# Designing an antibody Fv against ribosomal protein bL17

The surface this antibody covers is mostly a set of strands with their adjoining loops, where exposed hydrophobic side chains lie among charged ones. It belongs to the large ribosomal subunit protein bL17 of Burkholderia ambifaria.

Target sequence: MRHRHGLRKLNRTSSHRLAMLRNMSNSLIEHEVIKTTLPKAKELRKVVEPLITLGKKPSLANRRLAFNRLRDRDSVAKLFDVLGPRFANRPGGYLRVLKFGFRVGDNAPMALVELLDRPEVDETENVQEAE

Starting Fv: VH: QVQLVQSGAEVKKPGASVKLSCKASGYTSRLLLVHWVRQAPGQSLEWLGWIIPKPAIIQYSQKFQDRVTITRDTSARTSYMELSSLRSGDTAVYFCARLPIIPKKEKSNYWGKGTLVTVSS VL: DIQMTQSPDSLAVSLGERATINCKSSQSLLFGENGKNFLAWYQQKPGQPPKVLIYWASKRASGVPDRFSASGSGTDFTLTISSLQAADVAVYYCHQSLNDQMTFGQGTKVEIK

Structure prediction before any mutation:
């Protein structure tokens, strides 16, 4: 019975896609905003949100698991030291995917992917609430 | 309040380059695009490109991509646009604009007052 | 490039009367993933930068009077000023942001007759 899993076909197409998703995951963790196609953005969410959830539960085992997925020590450090604490009280939904028109040439639907609650911005926009 | 302060008018000879600046005050935590748009005297608006300043994600107009460079200095809250190989047809007012990605959630779009660049032969 | 063609090029309207501006794109501006038309209308008064009036073809920007309305979908769009005021004398531009090569219409000058 187990010899006949359709599970083998899940592995047939995955190595290039996994490498691409790993690279995109590392880029998103580092930069917190990336531009990509809409289908890749949706897949990236499925990969990165579980990693952020993992980063909320610091342990040696969980750091090793994250490293096995990301293969980048700086990304793993940021995941546990910065992103986990940032999202500690958020049950999920750490990313936003913004639909961003089409790329000329191939007409690919584009998106921006952003981690939420980014800390680097100026607070002065709140002044406009007085209008 | 949010303001975009642009650098002063420039007079250039054909073949030169010009680098214009756009300094913002009142940046938000929200994701923002900084657009560069020009308008020749009596003509329509012409889009040059946009930048997300951090982490410097840029889209150029295909018409200008060989001559335009958009950069930024996030510590100074400043975007720059450089146009090279100037010709008389590049005489225009050059605007920067802060436009939200999700238009309905933001107050009015913010535009600089523009910088006149004159290319004299 | 998506070509944006406005009509008329200029328009003279009496105070209190209706002004109508048309914009046609060379391709549909409807983004199927969210059902929105990526079309905006801008107002530019002499010596001033542009100001957004309408986005997503029909949504008024914050602070824009309700005498400004807009409609259309796909390739054909209309901006209407229901009762022209002196402050509405300006050049009006349509603008597409559907793809990564943004373009403007040539503009429509609105004057008081």
């Amino acid at each position: 019975m187990r010899h006949r899993h359709g599970l083998r076909k899940l592995n047939r197409t995955s190595s290039h896609r996994l490498a691409m998703l790993r690279n995109m995951s590392n880029s998103l963790i580092e930069h917190e905003v990336i531009k990509t196609t809409l289908p890749k953005a949706k897949e990236l969410r499925k990969v990165v949100e579980p990693l952020i959830t993992l980063g909320k539960k610091p342990s040696l085992a969980n750091r090793r698991l994250a490293f096995n997925r990301l293969r980048d020590r700086d990304s793993v450090a940021k995941l546990f030291d910065v992103l986990g604490p940032r999202f500690a009280n958020r049950p999920g939904g750490y990313l936003r995917v913004l639909k961003f028109g089409f790329r000329v040439g191939d007409n690919a639907p584009m998106a921006l992917v952003e981690l939420l609650d980014r800390p680097e911005v100026d607070e002065t926009e709140n002044v406009q609430e007085a209008e | 309040q949010v303001q975009l302060v642009q650098s002063g008018a420039e007079v250039k000879k054909p073949g030169a380059s010009v680098k214009l600046s756009c300094k913002a005050s009142g940046y938000t935590s929200r994701l923002l695009l900084v657009h560069w748009v020009r308008q020749a005297p009596g003509q329509s608006l012409e889009w040059l490109g946009w930048i997300i300043p951090k982490p410097a994600i840029i889209q150029y107009s295909q018409k200008f991509q060989d001559r335009v460079t958009i950069t930024r200095d996030t510590s100074a809250r400043t975007s720059y646009m450089e146009l090279s190989s100037l010709r008389s047809g590049d005489t225009a007012v050059y605007f920067c604009a802060r436009l939200p990605i999700i238009p309905k959630k933001e107050k009015s779009n913010y535009w600089g007052k523009g910088t006149l660049v004159t290319v004299s032969s | 490039d998506i070509q944006m063609t406005q009509s008329p090029d200029s328009l003279a309207v009496s105070l209190g009367e209706r002004a109508t501006i048309n914009c046609k794109s060379s391709q549909s501006l409807l983004f199927g993933e969210n059902g929105k038309n990526f079309l905006a209308w801008y107002q530019q008064k002499p010596g001033q930068p542009p100001k957004v009036l309408i986005y997503w073809a029909s949504k008024r920007a914050s602070g824009v009077p309700d005498r400004f309305s807009a409609s259309g979908s796909g390739t054909d769009f209309t901006l209407t000023i229901s009762s022209l005021q002196a402050a509405d004398v300006a050049v009006y531009y349509c603008h597409q942001s559907l793809n990564d090569q943004m373009t403007f219409g040539q503009g429509t000058k609105v004057e008081i007759k």

HC and LC denote the heavy and light chains, and numbering runs sequentially along each chain rather than by an antibody scheme. Nothing here is measured: the structures are predicted, and every outcome rests on a computed score for the interface.

At the start, the HC covers a hydrophobic patch formed by target Val33, Ile34, Leu98, Phe100 and Leu112. The LC lies along target Lys99 and the stretch from Phe102 to Val104, where CDR-L3 pairs backbone to backbone with Phe102.

## Round 1: HC Glu106 to Arg

Changing HC Glu106 to Arg, in CDR-H3, is predicted to be tolerated but brings no gain. Neither side chain makes steady contact with the target, which probably explains why reversing the charge matters so little, even though the pose shifts. The starting design remains the running best.

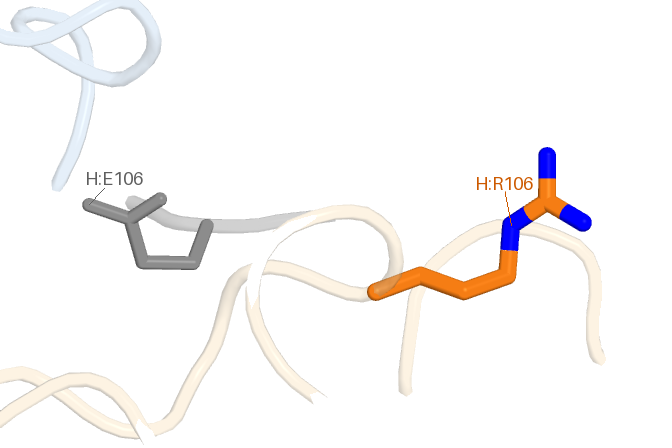
HC Glu106 to Arg is shown with the old binder overlaid on the new pose, old side chain gray and new orange, with no target residue (blue in the close-ups) near enough to draw. Dashes in these pictures mark polar contacts in a single prediction; only those that persist from model to model count as bonds in the text.

## Round 2: HC Lys54 to Arg

HC Lys54 to Arg, in CDR-H2, is superior by the score and becomes the running best. The lysine only grazes target Val33, Arg118 and Glu120. In a shifted pose, the arginine hydrogen-bonds to the backbone of target Pro119 and rests against Val121, while its own backbone bonds to Arg118. HC Arg30 also gains a backbone hydrogen bond to target Arg118, and HC Arg77 meets target Glu123.

Arginine's reach and extra hydrogen-bond donors plausibly suit this loop, enough to offset the nearby positive charge of target Arg118.

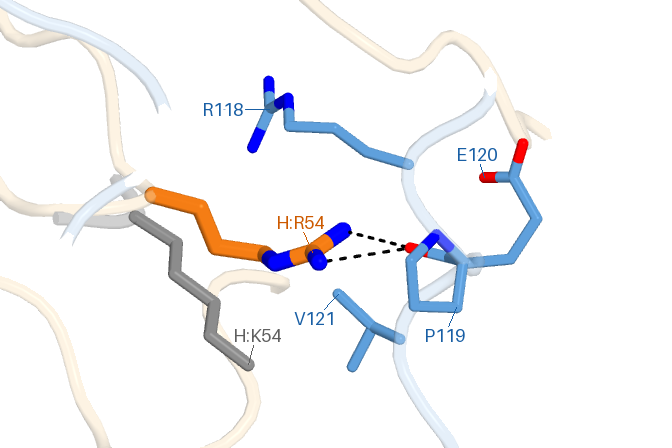
HC Lys54 to Arg is shown beside target Arg118, Pro119, Glu120 and Val121, with the old binder overlaid on the new pose.

## Round 3: HC Ser29 to Glu and LC Gln101 to Val

Together, HC Ser29 to Glu and LC Gln101 to Val are predicted to be severely damaging, and both are discarded. The serine, in CDR-H1, has no steady target contact, while the glutamine, in CDR-L3, leans on target Val104. The variant cannot be placed reliably, so its contacts are unknown. Repulsion between the new glutamate and target Glu120 is conceivable, but either edit could be responsible.

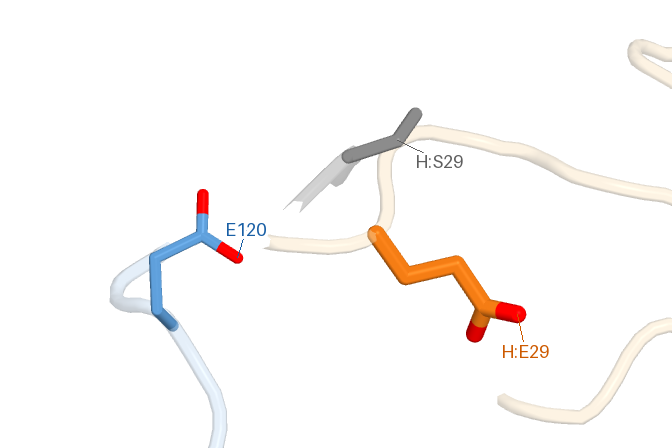
HC Ser29 to Glu is shown near target Glu120, with the variant overlaid on the earlier design's pose.

## Round 4: LC Leu98 to Tyr

LC Leu98 to Tyr, in CDR-L3, is expected to help and joins the running best. Both residues pair through the backbone with target Phe102 and lie against it. Elsewhere, HC Arg30 gains a salt bridge to target Glu120, and LC Glu33 loses touch with target Leu38 and Lys99.

The unchanged contacts at the edited position do not explain the gain. My inference is that an aromatic ring fits against the target's phenylalanine better than a branched aliphatic chain does.

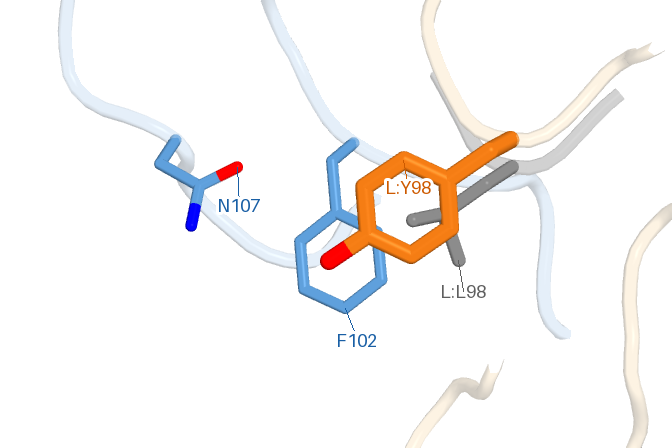
LC Leu98 to Tyr is shown with target Phe102 and Asn107.

## Round 5: LC Tyr98 to Glu

With LC Tyr98 changed to Glu, the design is far inferior by the score, so tyrosine stays. The model no longer settles on a trustworthy pose. Glutamate removes the ring that lies against target Phe102 and puts a charge beside a hydrophobic surface, where shedding water would probably be costly.

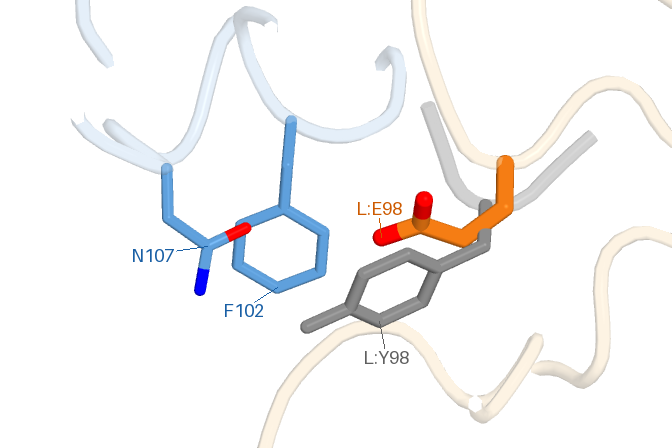
LC Tyr98 to Glu is shown with target Phe102 and Asn107.

## Round 6: HC Gly26 to Arg and HC Tyr27 to Ala

The CDR-H1 pair HC Gly26 to Arg and HC Tyr27 to Ala comes out about level by the score and is not kept. Both original residues brush target Glu123, and the tyrosine also grazes Val121. After a shift in pose, the arginine just reaches target Asp122, while the alanine contacts it and bonds to it through the backbone.

Meanwhile, HC Arg30 loses its bond to target Arg118, HC Arg54 leaves target Val121, and LC Phe31 leaves target Pro109. Gains and losses may simply cancel.

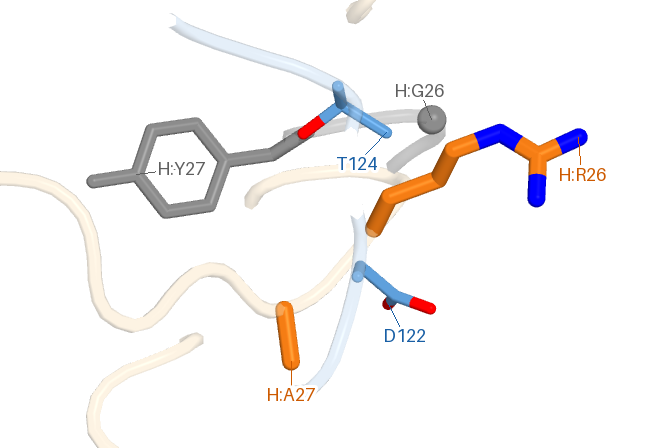
HC Gly26 to Arg and HC Tyr27 to Ala are shown near target Asp122 and Thr124, with the old binder overlaid on the new pose.

## Round 7: HC Arg54 to Val

HC Arg54 to Val is expected to hurt, and the arginine is retained. Where arginine engages target Arg118 and Val121, valine makes no lasting contact. The pose moves, and HC Arg30 loses its links to target Arg118 and Glu120. A short nonpolar side chain seems unable to hold this loop, consistent with the advantage of arginine over lysine.

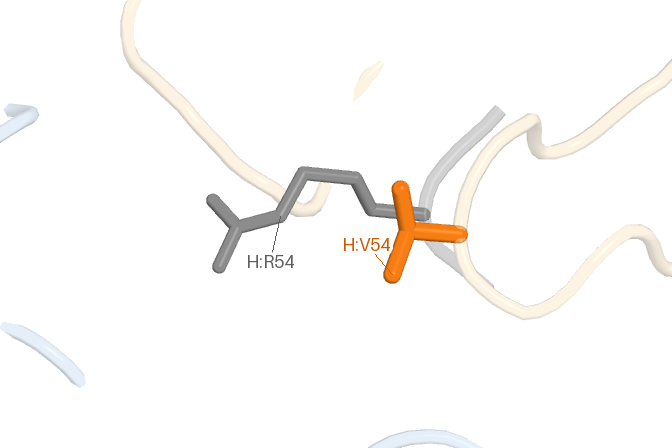
HC Arg54 to Val is shown with the old binder overlaid on the new pose and no target residue close enough to draw.

## Round 8: HC Gly26 to Val and LC Phe31 to Asp

Combining HC Gly26 to Val with LC Phe31 to Asp is predicted to be advantageous, and both enter the running best. The glycine's faint contact with target Glu123 disappears with valine. In CDR-L1, the phenylalanine lies against target Lys99, Phe102 and Pro109, whereas the aspartate forms a salt bridge with Lys99 and still touches Phe102.

The pose shifts, adding hydrogen bonds from HC Ser29 to target Glu120 and from LC Tyr98 to target Asn107, and bringing LC Phe38 against target Phe102. HC Arg30 gives up its bonds to target Arg118 and Glu120. The new charge pair is an attractive explanation, but this round cannot separate the edits.

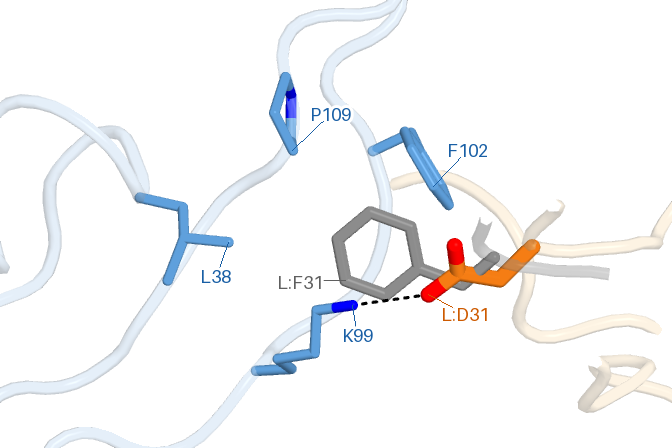
LC Phe31 to Asp is shown among target Leu38, Lys99, Phe102 and Pro109.

## Round 9: HC Val26 to Gly and LC Asp100 to Glu

HC Val26 to Gly with LC Asp100 to Glu is predicted to be neutral, leaving the running best unchanged. Neither residue at HC position 26 holds a steady contact. In CDR-L3, the aspartate pairs with the backbone of target Phe102 and touches Val104, while the glutamate loses that pairing and lies along Arg103 and Val104.

As the pose moves, HC Arg30 picks up target Asp117 and Arg118, and HC Ser29 loses its bond to target Glu120. The result hints that the valine contributes little, although the second edit could mask its effect.

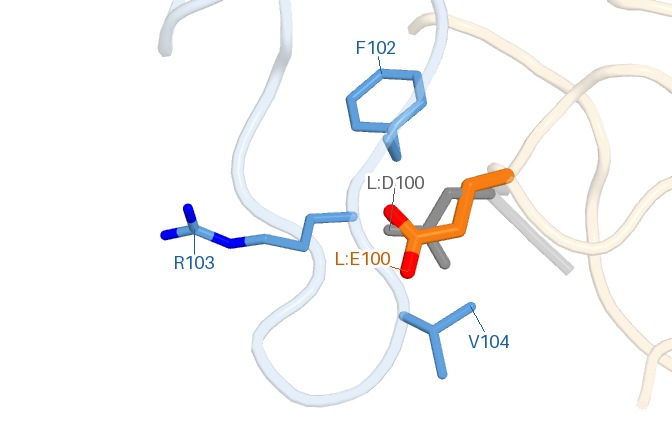
LC Asp100 to Glu is shown alongside target Phe102, Arg103 and Val104.

## Round 10: LC Asn99 to Thr

The score hardly distinguishes LC Asn99 to Thr from the running best, so asparagine stays. Both small polar residues sit against target Val104, which may be all this CDR-L3 position needs. LC Phe38 loses target Phe102 and LC Tyr98 loses target Asn107, at no evident cost.

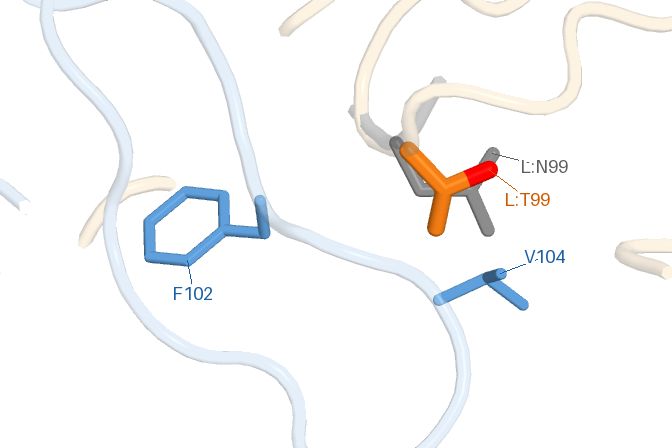
LC Asn99 to Thr is shown with target Phe102 and Val104.

## Round 11: HC Tyr110 to Asn and LC Tyr98 to Leu

A design carrying HC Tyr110 to Asn and LC Tyr98 to Leu is inferior by the score and is dropped. HC position 110, in CDR-H3, has no steady target contact either way. The leucine keeps the backbone pairing and contact with target Phe102 but loses Asn107.

LC Asp100 gains a bond to the backbone of target Val104, while HC Ser29 loses its bond to target Glu120, HC Ile101 leaves target Leu112, and LC Phe38 leaves target Gly101. Round 4 makes the missing LC ring the likelier cause, though the HC edit may contribute.

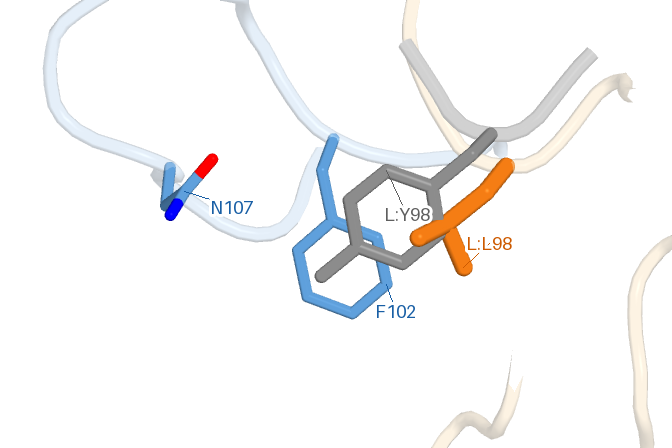
LC Tyr98 to Leu is shown with target Phe102 and Asn107.

## Round 12: HC Ser29 to Leu and LC Tyr98 to Leu

HC Ser29 to Leu together with LC Tyr98 to Leu is expected to hurt badly, and neither is kept. The HC leucine still touches target Glu120 but cannot make the serine's hydrogen bond. In the altered pose, the LC leucine loses target Phe102 and Asn107 and only skims target Leu98. HC Arg54 loses its bond to target Pro119, and LC Phe38 leaves target Gly101.

The drop exceeds that of round 11, suggesting that serine matters, but HC position 29 is never changed alone.

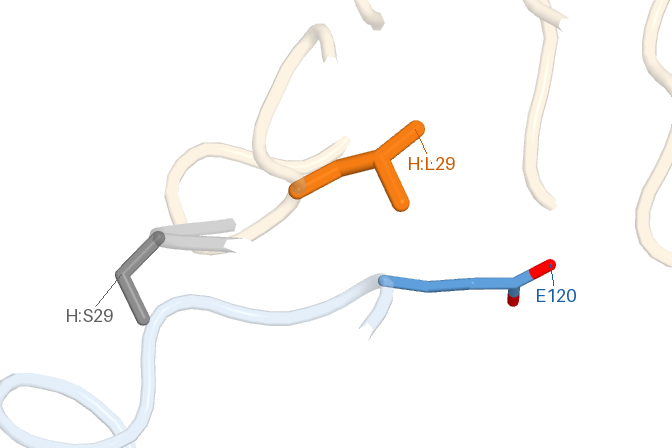
HC Ser29 to Leu is shown beside target Glu120, with the old binder overlaid on the new pose.

## Round 13: LC Asn34 to Leu

LC Asn34 to Leu, in CDR-L1, is predicted to be tolerated without advantage and is not adopted. Leucine turns a glancing contact with target Lys99 into a fuller one, presumably along the lysine's aliphatic stem. LC Glu33 gains a salt bridge to target Lys42, and LC Asn99 and Asp100 reach target Phe102 and Arg103, respectively.

In exchange, LC Phe38 leaves target Gly101 and Phe102, and LC Tyr98 loses its bond to target Asn107. This looks like an even trade.

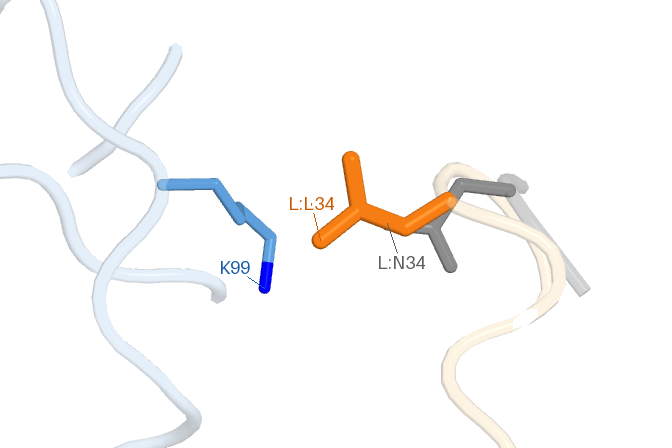
LC Asn34 to Leu is shown next to target Lys99.

## Round 14: LC Tyr98 to Phe

LC Tyr98 to Phe is essentially equivalent by the score, and tyrosine remains. Phenylalanine preserves the backbone pairing and contact with target Phe102 while giving up Asn107. Since this edit removes only the hydroxyl, the ring appears to supply the benefit.

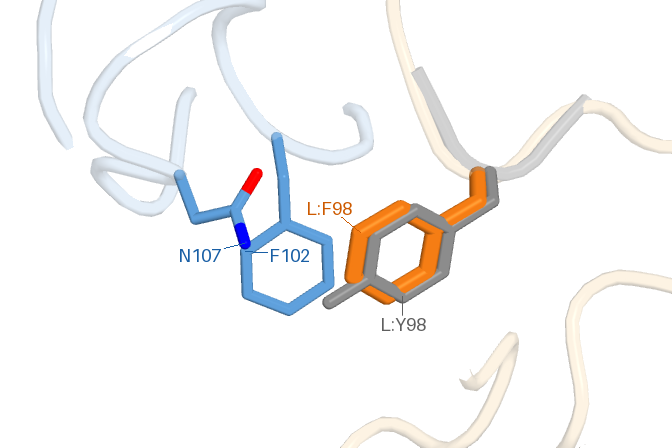
LC Tyr98 to Phe is shown with target Phe102 and Asn107.

## The final design

The best design overall comes from round 8 and carries HC Gly26 to Val, HC Lys54 to Arg, LC Phe31 to Asp and LC Leu98 to Tyr. It is far superior to the start by the score, and its interface is modelled with confidence, though real binding is untested.

Final Fv: VH: QVQLVQSGAEVKKPGASVKLSCKASVYTSRLLLVHWVRQAPGQSLEWLGWIIPRPAIIQYSQKFQDRVTITRDTSARTSYMELSSLRSGDTAVYFCARLPIIPKKEKSNYWGKGTLVTVSS VL: DIQMTQSPDSLAVSLGERATINCKSSQSLLDGENGKNFLAWYQQKPGQPPKVLIYWASKRASGVPDRFSASGSGTDFTLTISSLQAADVAVYYCHQSYNDQMTFGQGTKVEIK

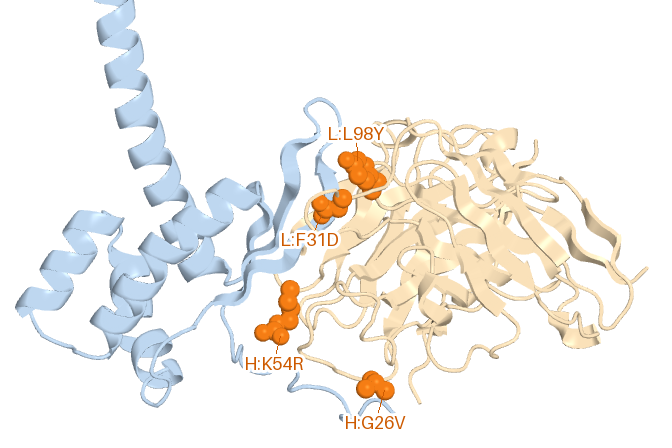
The whole final complex is shown with the target pale blue, the binder pale orange and side chains that differ from the start as orange spheres.

## What this target wants from a binder

The predicted interface rests on nonpolar cover for the target's strands. HC Leu33, Trp50 and Ile101 meet target Phe100, HC Ile52 and Ile101 meet target Leu112, and HC Leu31, Pro55 and Ile57 meet target Val33. These positions are never edited, so their importance is inferred from contacts alone.

The clearest predicted preferences are an aromatic ring at LC position 98, where CDR-L3 pairs with target Phe102, and arginine at HC position 54, reaching the target loop from Arg118 to Val121. With less certainty, since the evidence comes from paired edits, the predictions favor aspartate at LC position 31 opposite target Lys99 and a small hydrogen-bonding serine at HC position 29 beside target Glu120.

They argue against leucine and especially glutamate at LC position 98, against valine at HC position 54 and, tentatively, against glutamate or leucine at HC position 29. LC positions 34 and 99 and HC position 106 accept the substitutions tried, with no predicted gain.